This site on a bacterial GAD-like protein mixes greasy side chains with charged ones. A binder has to shield the first kind from water without stranding the second away from water or a partner. Here the binder is a nanobody, numbered sequentially along its chain.

Target sequence: MRGSKMLRDFKKEKEMPKEIIEKYKGQVLNEIIEIWKNYGLGNFLNGYLRVINPDDYKELVEETYFSGKESIPLFTTAFADVITWENNNI

Starting nanobody: DVQLQESGGGSVQAGGSLTLSCTASGLGSSILLMGWYRQAPGKERELIATIQSNGRIDYKDSVQGRFIITRDNTGDNTKSTVTLQMNRLKPEDTAVYYCNTFDLRSALDTWGQGTRVTVSS

Backbone model:
Amino acid sequence: MRGSKMLRDFKKEKEMPKEIIEKYKGQVLNEIIEIWKNYGLGNFLNGYLRVINPDDYKELVEETYFSGKESIPLFTTAFADVITWENNNI
Amino acid sequence: DVQLQESGGGSVQAGGSLTLSCTASGLGSSILLMGWYRQAPGKERELIATIQSNGRIDYKDSVQGRFIITRDNTGDNTKSTVTLQMNRLKPEDTAVYYCNTFDLRSALDTWGQGTRVTVSS
């Protein structure tokens, strides 16, 4: 079995806290959980995407969206966008 | 695995135009992101344009208004093509240009082999 999880240019800043990983299991794709476990917090795609801790961005997402349920911020972009997981979608 | 095939490029006089193309194959139907990066000799690779699956486009300021990224996912679930139309080229646009994809569902980023663009004054 080949592991194909390859964020080849990931620059790690720190670990994703284990309590965050446990909190969001079952609420986001397993692939997101694996990114958090295997890479942590940091950036890739030459800094275009940054993996973020969802709990650090909750207030910003609430200001942008009227629905807060299952609106889970996952990444920020170099252009100040927040990419969120909503209802099994991005 | 995702495969990227880049084409286009070459040499052009300043003020001219070139079109780069990148076809991603071997993928599912949900590539989140496709984009173009470039690297001039002795410099760091830099992002120049991206297009997300929802149609959002971002450009680096230095190419805004001159470069146009488009994405075509027509009918073929196994392929996706991104095109970069480069207009009013300047000598400082000389670089190797790389296509890139990120697919969230496989947690896979893939880079093209690079395509040389040379702009003469």

Every structure and every shift in binding below comes from computation, with no measurement to confirm it. Each design is compared with the parent sequence, the best one so far. Substitutions are always in the nanobody.

## Positions 52 and 102

Q: Would Gln52 to Tyr with Phe102 to Tyr improve predicted binding?

A: No, it is a setback. In the parent sequence, Gln52 in CDR2 hydrogen-bonds to target Tyr48, and Phe102 in CDR3 nestles among target Leu7, Phe44, Leu45 and Leu49. The new design cannot be placed reliably on the target. Burying a hydroxyl in that greasy patch may be costly, though either substitution could be responsible.

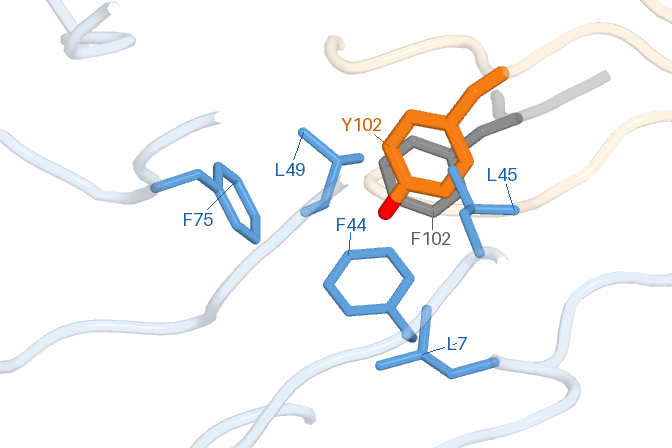
Phe102 to Tyr near target Leu7, Phe44, Leu45 and Leu49, with the old side chain gray, the new one orange and target residues blue. Throughout, dashed lines are the polar contacts of just the one model drawn; a bond that most other predictions lack is treated as absent in the text.

## Positions 50 and 109

Q: Is Thr50 to Tyr with Asp109 to Leu predicted to bind worse?

A: No, the two are comparable. Position 50 in CDR2 still leans on target Tyr48. In CDR3, Leu109 removes a negative charge near target Asp9, adds contact with Phe44 and forms a backbone hydrogen bond with Lys5. Hydrogen bonds lost from nanobody Arg45 and Gln52 may offset this.

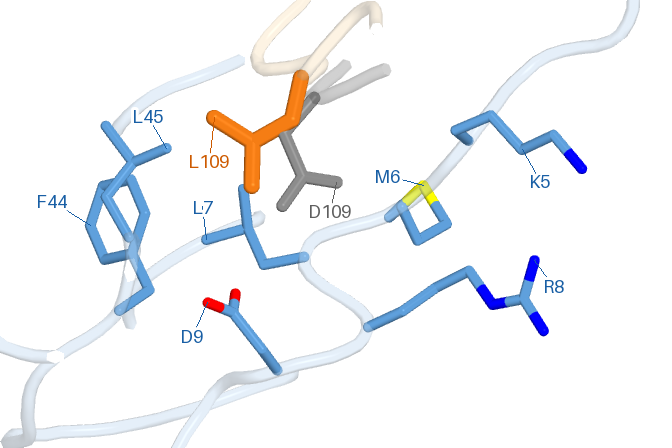
Asp109 to Leu near target Lys5, Leu7, Asp9, Phe44 and Leu45.

## Position 109

Q: Should we expect Asp109 to Phe to leave binding intact, or change it?

A: Change it, for the worse, with no dependable model of the complex. Asp109 lies against target Leu7 and Leu45. Since leucine is tolerated here, the rigid ring's shape is a likelier problem than its greasiness.

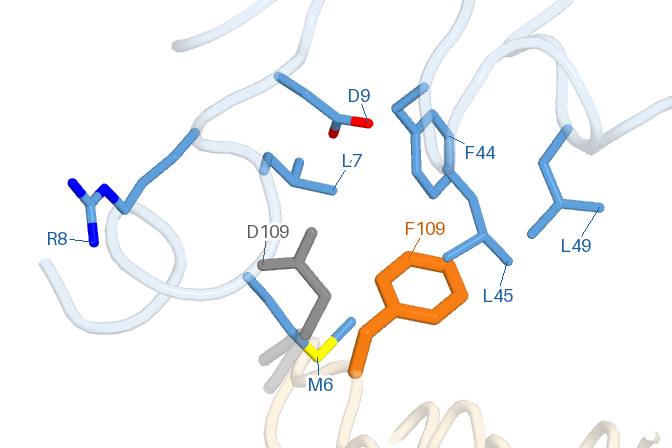
Asp109 to Phe near target Leu7, Asp9, Phe44 and Leu45.

## Position 56

Q: Does Arg56 to Tyr mature the predicted affinity?

A: No, it stays flat. This CDR2 position trades a salt bridge with target Asp81 for a hydrogen bond to the same residue, while nanobody Gln52 loses its bond to target Tyr48. A positive charge appears optional here.

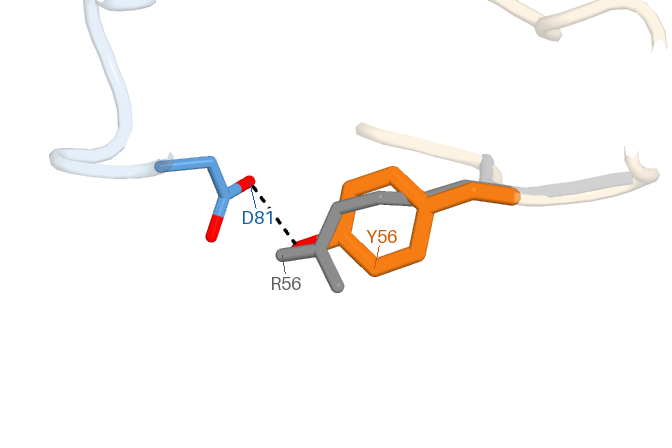
Arg56 to Tyr near target Asp81.

## Positions 52 and 59

Q: True or false: Gln52 to Asn with Tyr59 to Gln weakens predicted binding.

A: False; it barely shifts. The shorter Asn52 gives up the hydrogen bond to target Tyr48, a residue that nanobody Asp58 now rests against. Position 59 in CDR2 only grazes target Phe79 either way. The lost bond seems dispensable.

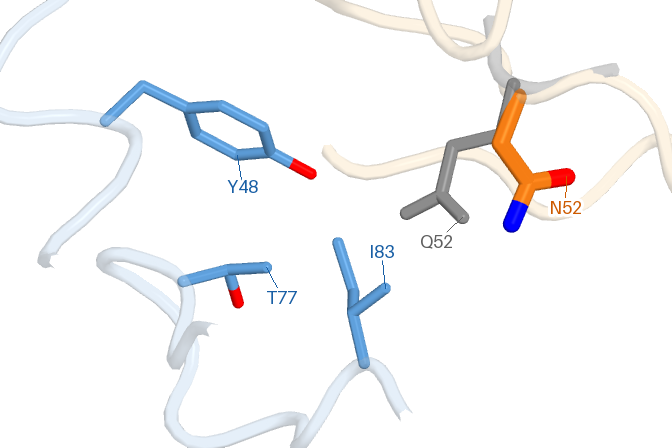
Gln52 to Asn near target Tyr48, Thr77 and Ile83.

## Position 59

Q: What is the predicted binding consequence of Tyr59 to Phe?

A: None. Removing the hydroxyl leaves the same glancing contact with target Phe79. Hydrogen bonds from nanobody Arg45, Gln52 and Asp58 also disappear, suggesting that none is crucial.

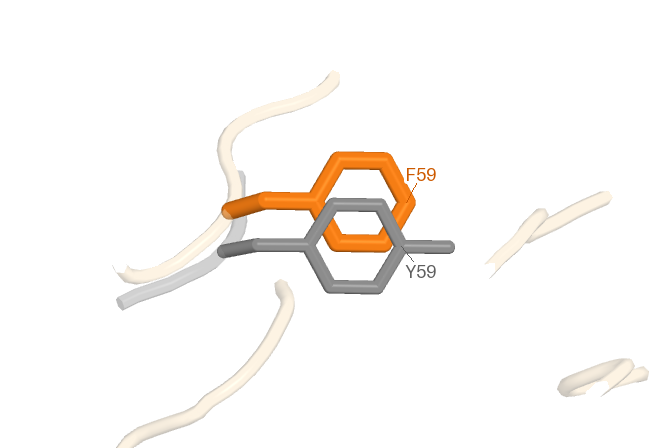
Tyr59 to Phe, with no target residue close enough to draw.

## Positions 50 and 109

Q: Would Thr50 to Gln with Asp109 to Glu improve predicted binding?

A: No, it is a lateral change. Gln50 stays against target Tyr48. The longer Glu109 avoids target Asp9 and keeps Leu45, but loses Leu7. Nanobody Gln52 moves from target Tyr48 to Ile83. Either substitution could be masking the other's effect.

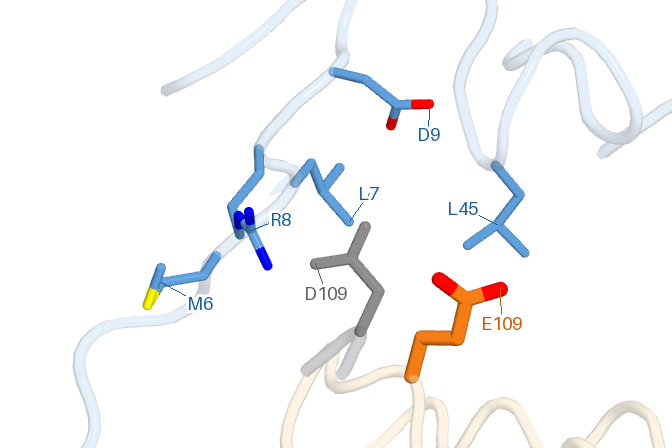
Asp109 to Glu near target Leu7, Asp9 and Leu45.

## Positions 56 and 59

Q: Is Arg56 to Tyr with Tyr59 to Arg predicted to bind worse?

A: No, they are comparable. This time Tyr56 has no lasting contact with the target, and Arg59 merely brushes target Phe79. The salt bridge to target Asp81 goes unreplaced, so it probably contributes little.

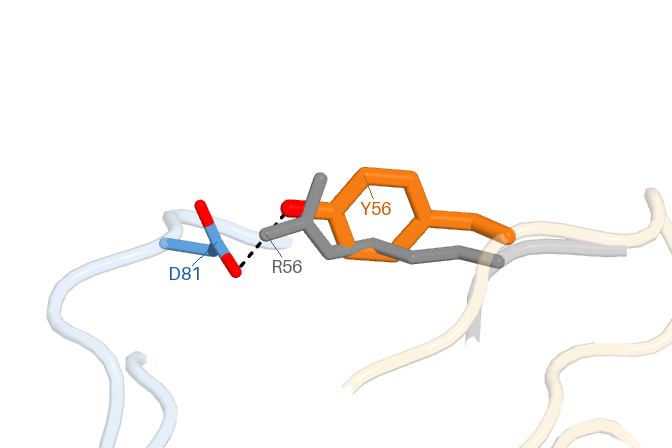
Arg56 to Tyr near target Asp81.

## Positions 58 and 104

Q: Should we expect Asp58 to Val with Leu104 to Tyr to leave binding intact, or change it?

A: Leave it intact. Val58 in CDR2 keeps contact with target Phe79, shedding both a hydrogen bond to Tyr48 and a repulsion from Asp81. In CDR3, the larger Tyr104 exchanges target Ile32 and Phe75 for Trp85 while holding Ile90. These trades may roughly cancel.

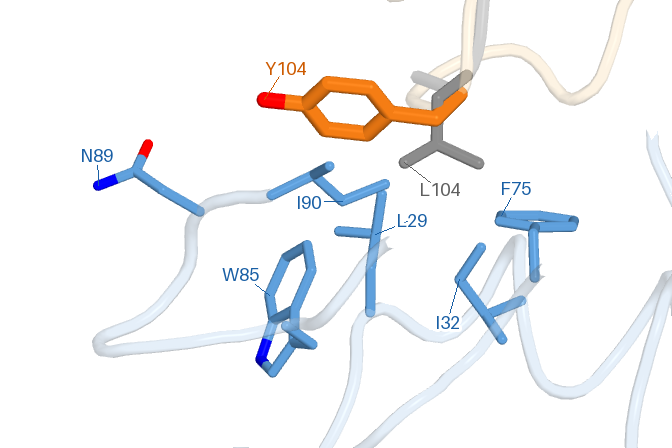
Leu104 to Tyr near target Ile32, Phe75, Trp85 and Ile90.

## Positions 59 and 104

Q: Does Tyr59 to Gln with Leu104 to Ala mature the predicted affinity?

A: No, it stays flat. Gln59 remains peripheral, and little Ala104 reaches target Ile90 but no longer Ile32 or Phe75. Leucine's extra reach apparently adds little.

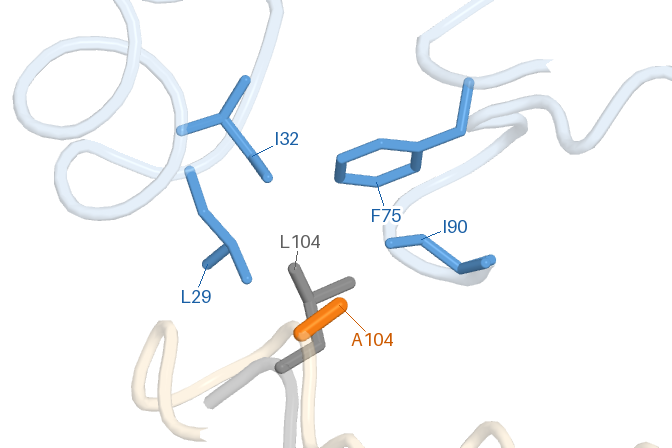
Leu104 to Ala near target Ile32, Phe75 and Ile90.

## Positions 50 and 104

Q: True or false: Thr50 to Trp with Leu104 to Val weakens predicted binding.

A: False; it hardly moves. The broad Trp50 ring spreads from target Tyr48 onto Thr77 and Phe79, while Val104 keeps Ile32 and Ile90 but loses Phe75. Nanobody Leu33 and Gln52 let go of target Tyr48, so the ring may just redistribute contact.

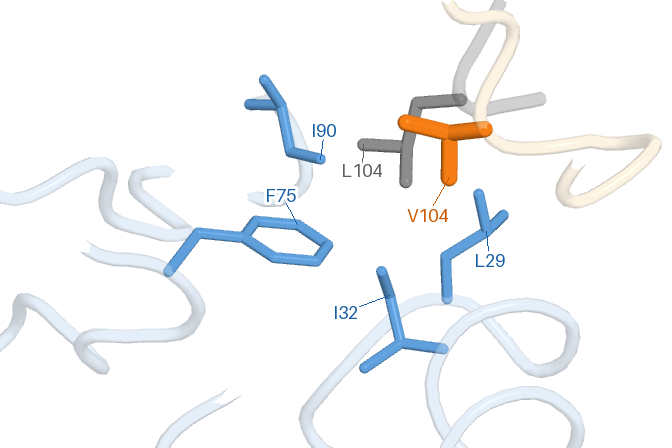
Leu104 to Val near target Ile32, Phe75 and Ile90.

## Positions 32 and 102

Q: What is the predicted binding consequence of Leu32 to Glu with Phe102 to Lys?

A: Decline. No trustworthy bound arrangement emerges. Leu32 in CDR1 only skims target Ile90, whereas Phe102 fills the greasy patch around target Phe44. Burying lysine's charge there is the likelier cause, though it is not tested alone.

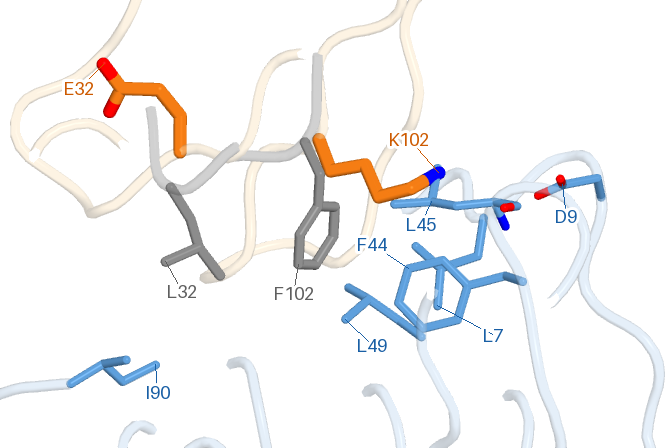
Phe102 to Lys and Leu32 to Glu, laid onto the earlier design's pose, near target Leu7, Phe44, Leu45, Leu49 and Ile90.

## Positions 56 and 107

Q: Would Arg56 to Lys with Ala107 to Ile improve predicted binding?

A: Yes, an improvement, and this design becomes the parent sequence. Lys56 preserves the salt bridge with target Asp81. In CDR3, Ala107 touches only target Ile35, but isoleucine also reaches Leu7 and the helix residues Glu31 and Glu34. Covering that surface plausibly drives the gain, although the pair is not separated. The gain comes despite nanobody Gln52 and Asp58 losing their hydrogen bonds to target Tyr48.

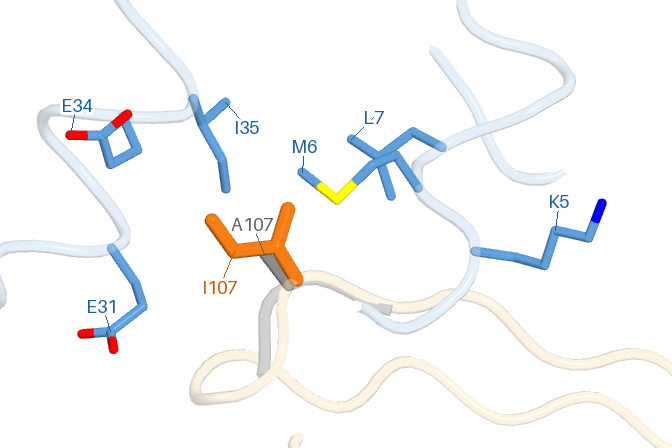
Ala107 to Ile near target Leu7, Glu31, Glu34 and Ile35.

## Positions 33 and 50

Q: Is Leu33 to Trp with Thr50 to Ile predicted to bind worse?

A: Yes, worse. In the new parent sequence, Leu33 in CDR1 touches target Leu45, Tyr48 and Leu49, and Thr50 hydrogen-bonds to Tyr48. Both replacements lose Tyr48, and nanobody Phe102 slips off target Leu49. The bulky tryptophan may be prying the surfaces apart, but Ile50 could share the blame.

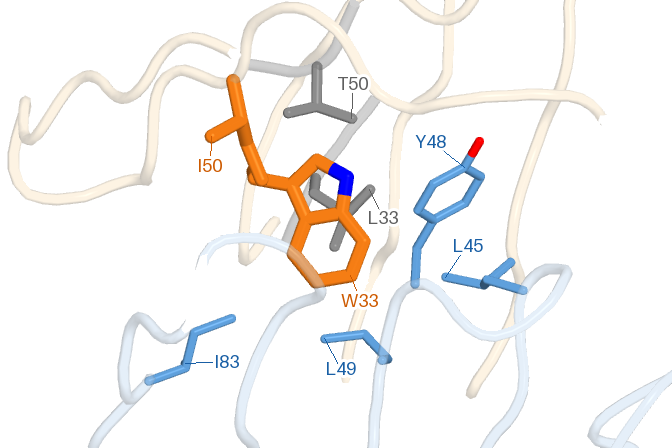
Leu33 to Trp and Thr50 to Ile near target Leu45, Tyr48 and Leu49.

## Position 109

Q: Should we expect Asp109 to Glu to leave binding intact, or change it?

A: Change it, for the better, so it joins the parent sequence. Glu109 keeps target Leu7 and Leu45 and adds a backbone-to-backbone hydrogen bond with Met6, though its charge remains near Asp9. Nanobody Asp58 also regains its bond to target Tyr48. The longer side chain may let CDR3 settle against the target's N-terminal loop. Its earlier neutral showing, alongside Gln50 and without Lys56 or Ile107, suggests that the benefit depends on context.

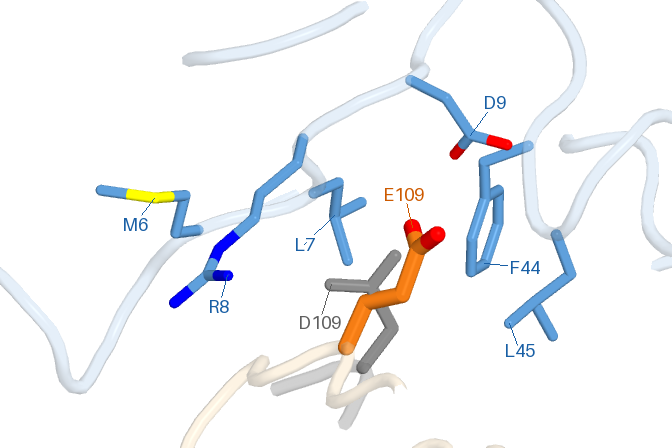
Asp109 to Glu near target Met6, Leu7, Asp9 and Leu45.

## Positions 33 and 52

Q: Does Leu33 to Val with Gln52 to Arg mature the predicted affinity?

A: Yes, and both substitutions enter the parent sequence. The smaller Val33 keeps target Tyr48 but releases Leu49, while Arg52 lies on Ile83 as glutamine does. These contacts alone do not explain the gain. It may come from settling elsewhere: nanobody Arg105 forms a salt bridge with target Glu31, and Glu109 hydrogen-bonds to the backbone of target Arg8.

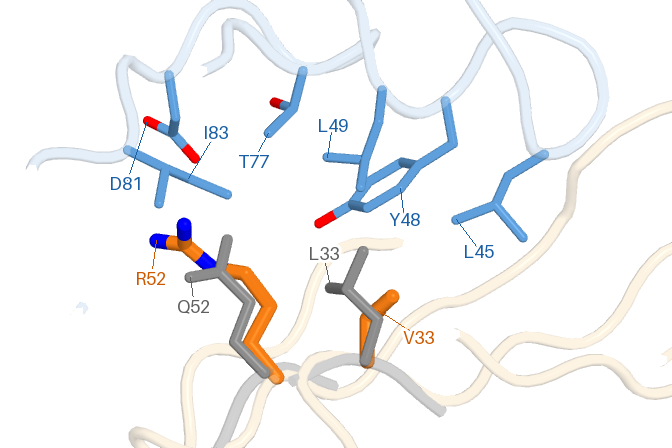
Gln52 to Arg and Leu33 to Val near target Tyr48, Leu49 and Ile83.

## Positions 102 and 107

Q: True or false: Phe102 to Val with Ile107 to Thr weakens predicted binding.

A: True, it becomes weaker. Val102 retains only target Leu45 from the greasy patch. The smaller, polar Thr107 leaves the target's helix and its backbone bond with Met6, touching Ser4 instead. Nanobody Arg105 loses its salt bridge too. Both substitutions remove nonpolar bulk, and either could account for the decline.

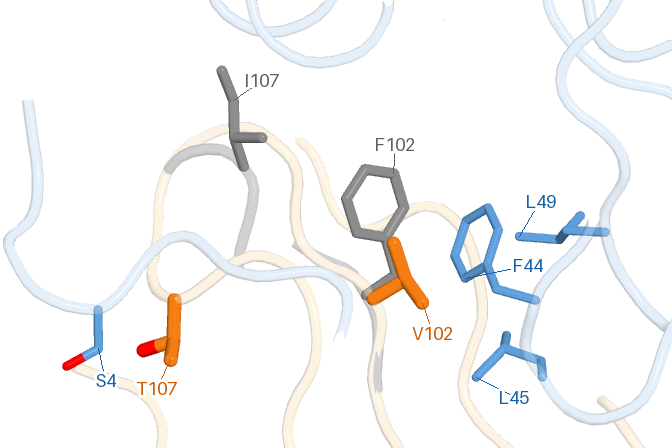
Ile107 to Thr and Phe102 to Val, with the old binder laid onto the new pose, near target Ser4, Phe44, Leu45 and Leu49.

## Positions 50 and 100

Q: What is the predicted binding consequence of Thr50 to Pro with Asn100 to Val?

A: Decline. Pro50 still meets target Tyr48, and position 100 in CDR3 stays at the fringe of target Leu45. Elsewhere, nanobody Tyr37 switches hydrogen-bond partners, Leu47 leaves target Phe79, and Arg105 parts from target Glu31. Proline may distort the CDR2 backbone, though Val100 cannot be excluded.

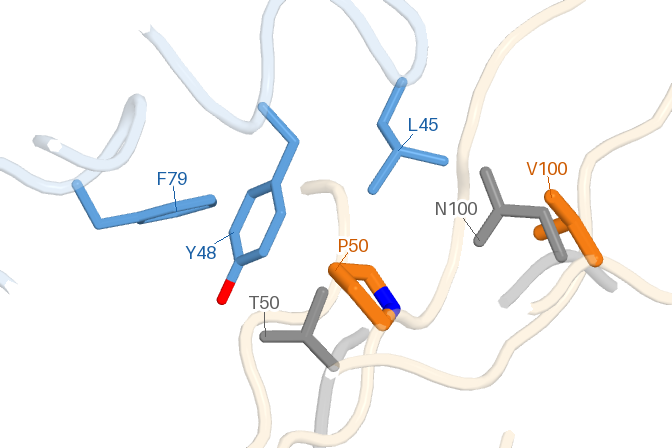
Thr50 to Pro and Asn100 to Val near target Leu45, Tyr48 and Phe79.

## What this target wants

The best design carries Leu33 to Val, Gln52 to Arg, Arg56 to Lys, Ala107 to Ile and Asp109 to Glu. It is predicted to bind far better than the starting nanobody, with a confidently modelled interface.

Its sequence: DVQLQESGGGSVQAGGSLTLSCTASGLGSSILVMGWYRQAPGKERELIATIRSNGKIDYKDSVQGRFIITRDNTGDNTKSTVTLQMNRLKPEDTAVYYCNTFDLRSILETWGQGTRVTVSS

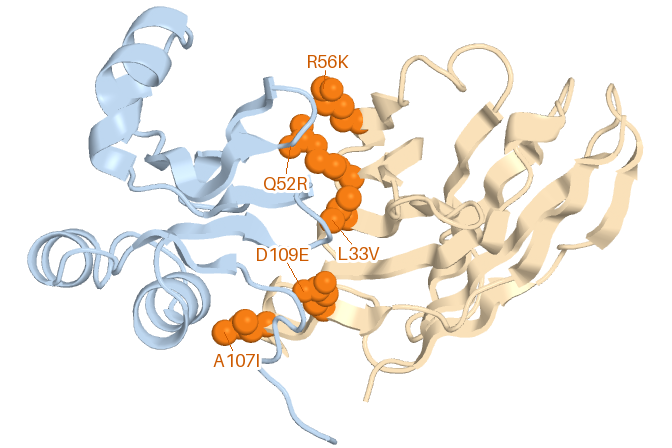
The whole final complex, with the target pale blue, the nanobody pale orange and side chains that differ from the start as orange spheres.

The predictions favor an interface centered on CDR3. Keep phenylalanine at 102 for target Leu7, Phe44, Leu45 and Leu49: every design replacing it fares worse, though each carries a second substitution. They also favor a branched, nonpolar isoleucine at 107 against the target's helix and, in that setting, glutamate at 109 beside the N-terminal loop. In the best model, nanobody Arg105 pairs with target Glu31, while framework Tyr37 and Trp111 cover target Leu45.

Around target Tyr48, Asp81 and Ile83, the favored combination is compact Val33, Arg52 and Lys56, although individual polar contacts there look expendable. Positions 59 and 104 tolerate varied side chains, and position 50 accepts tyrosine, glutamine or tryptophan without predicted gain. The predictions argue against phenylalanine at 109, polar or smaller residues at 102, and the pairings of Trp33 with Ile50 and Pro50 with Val100.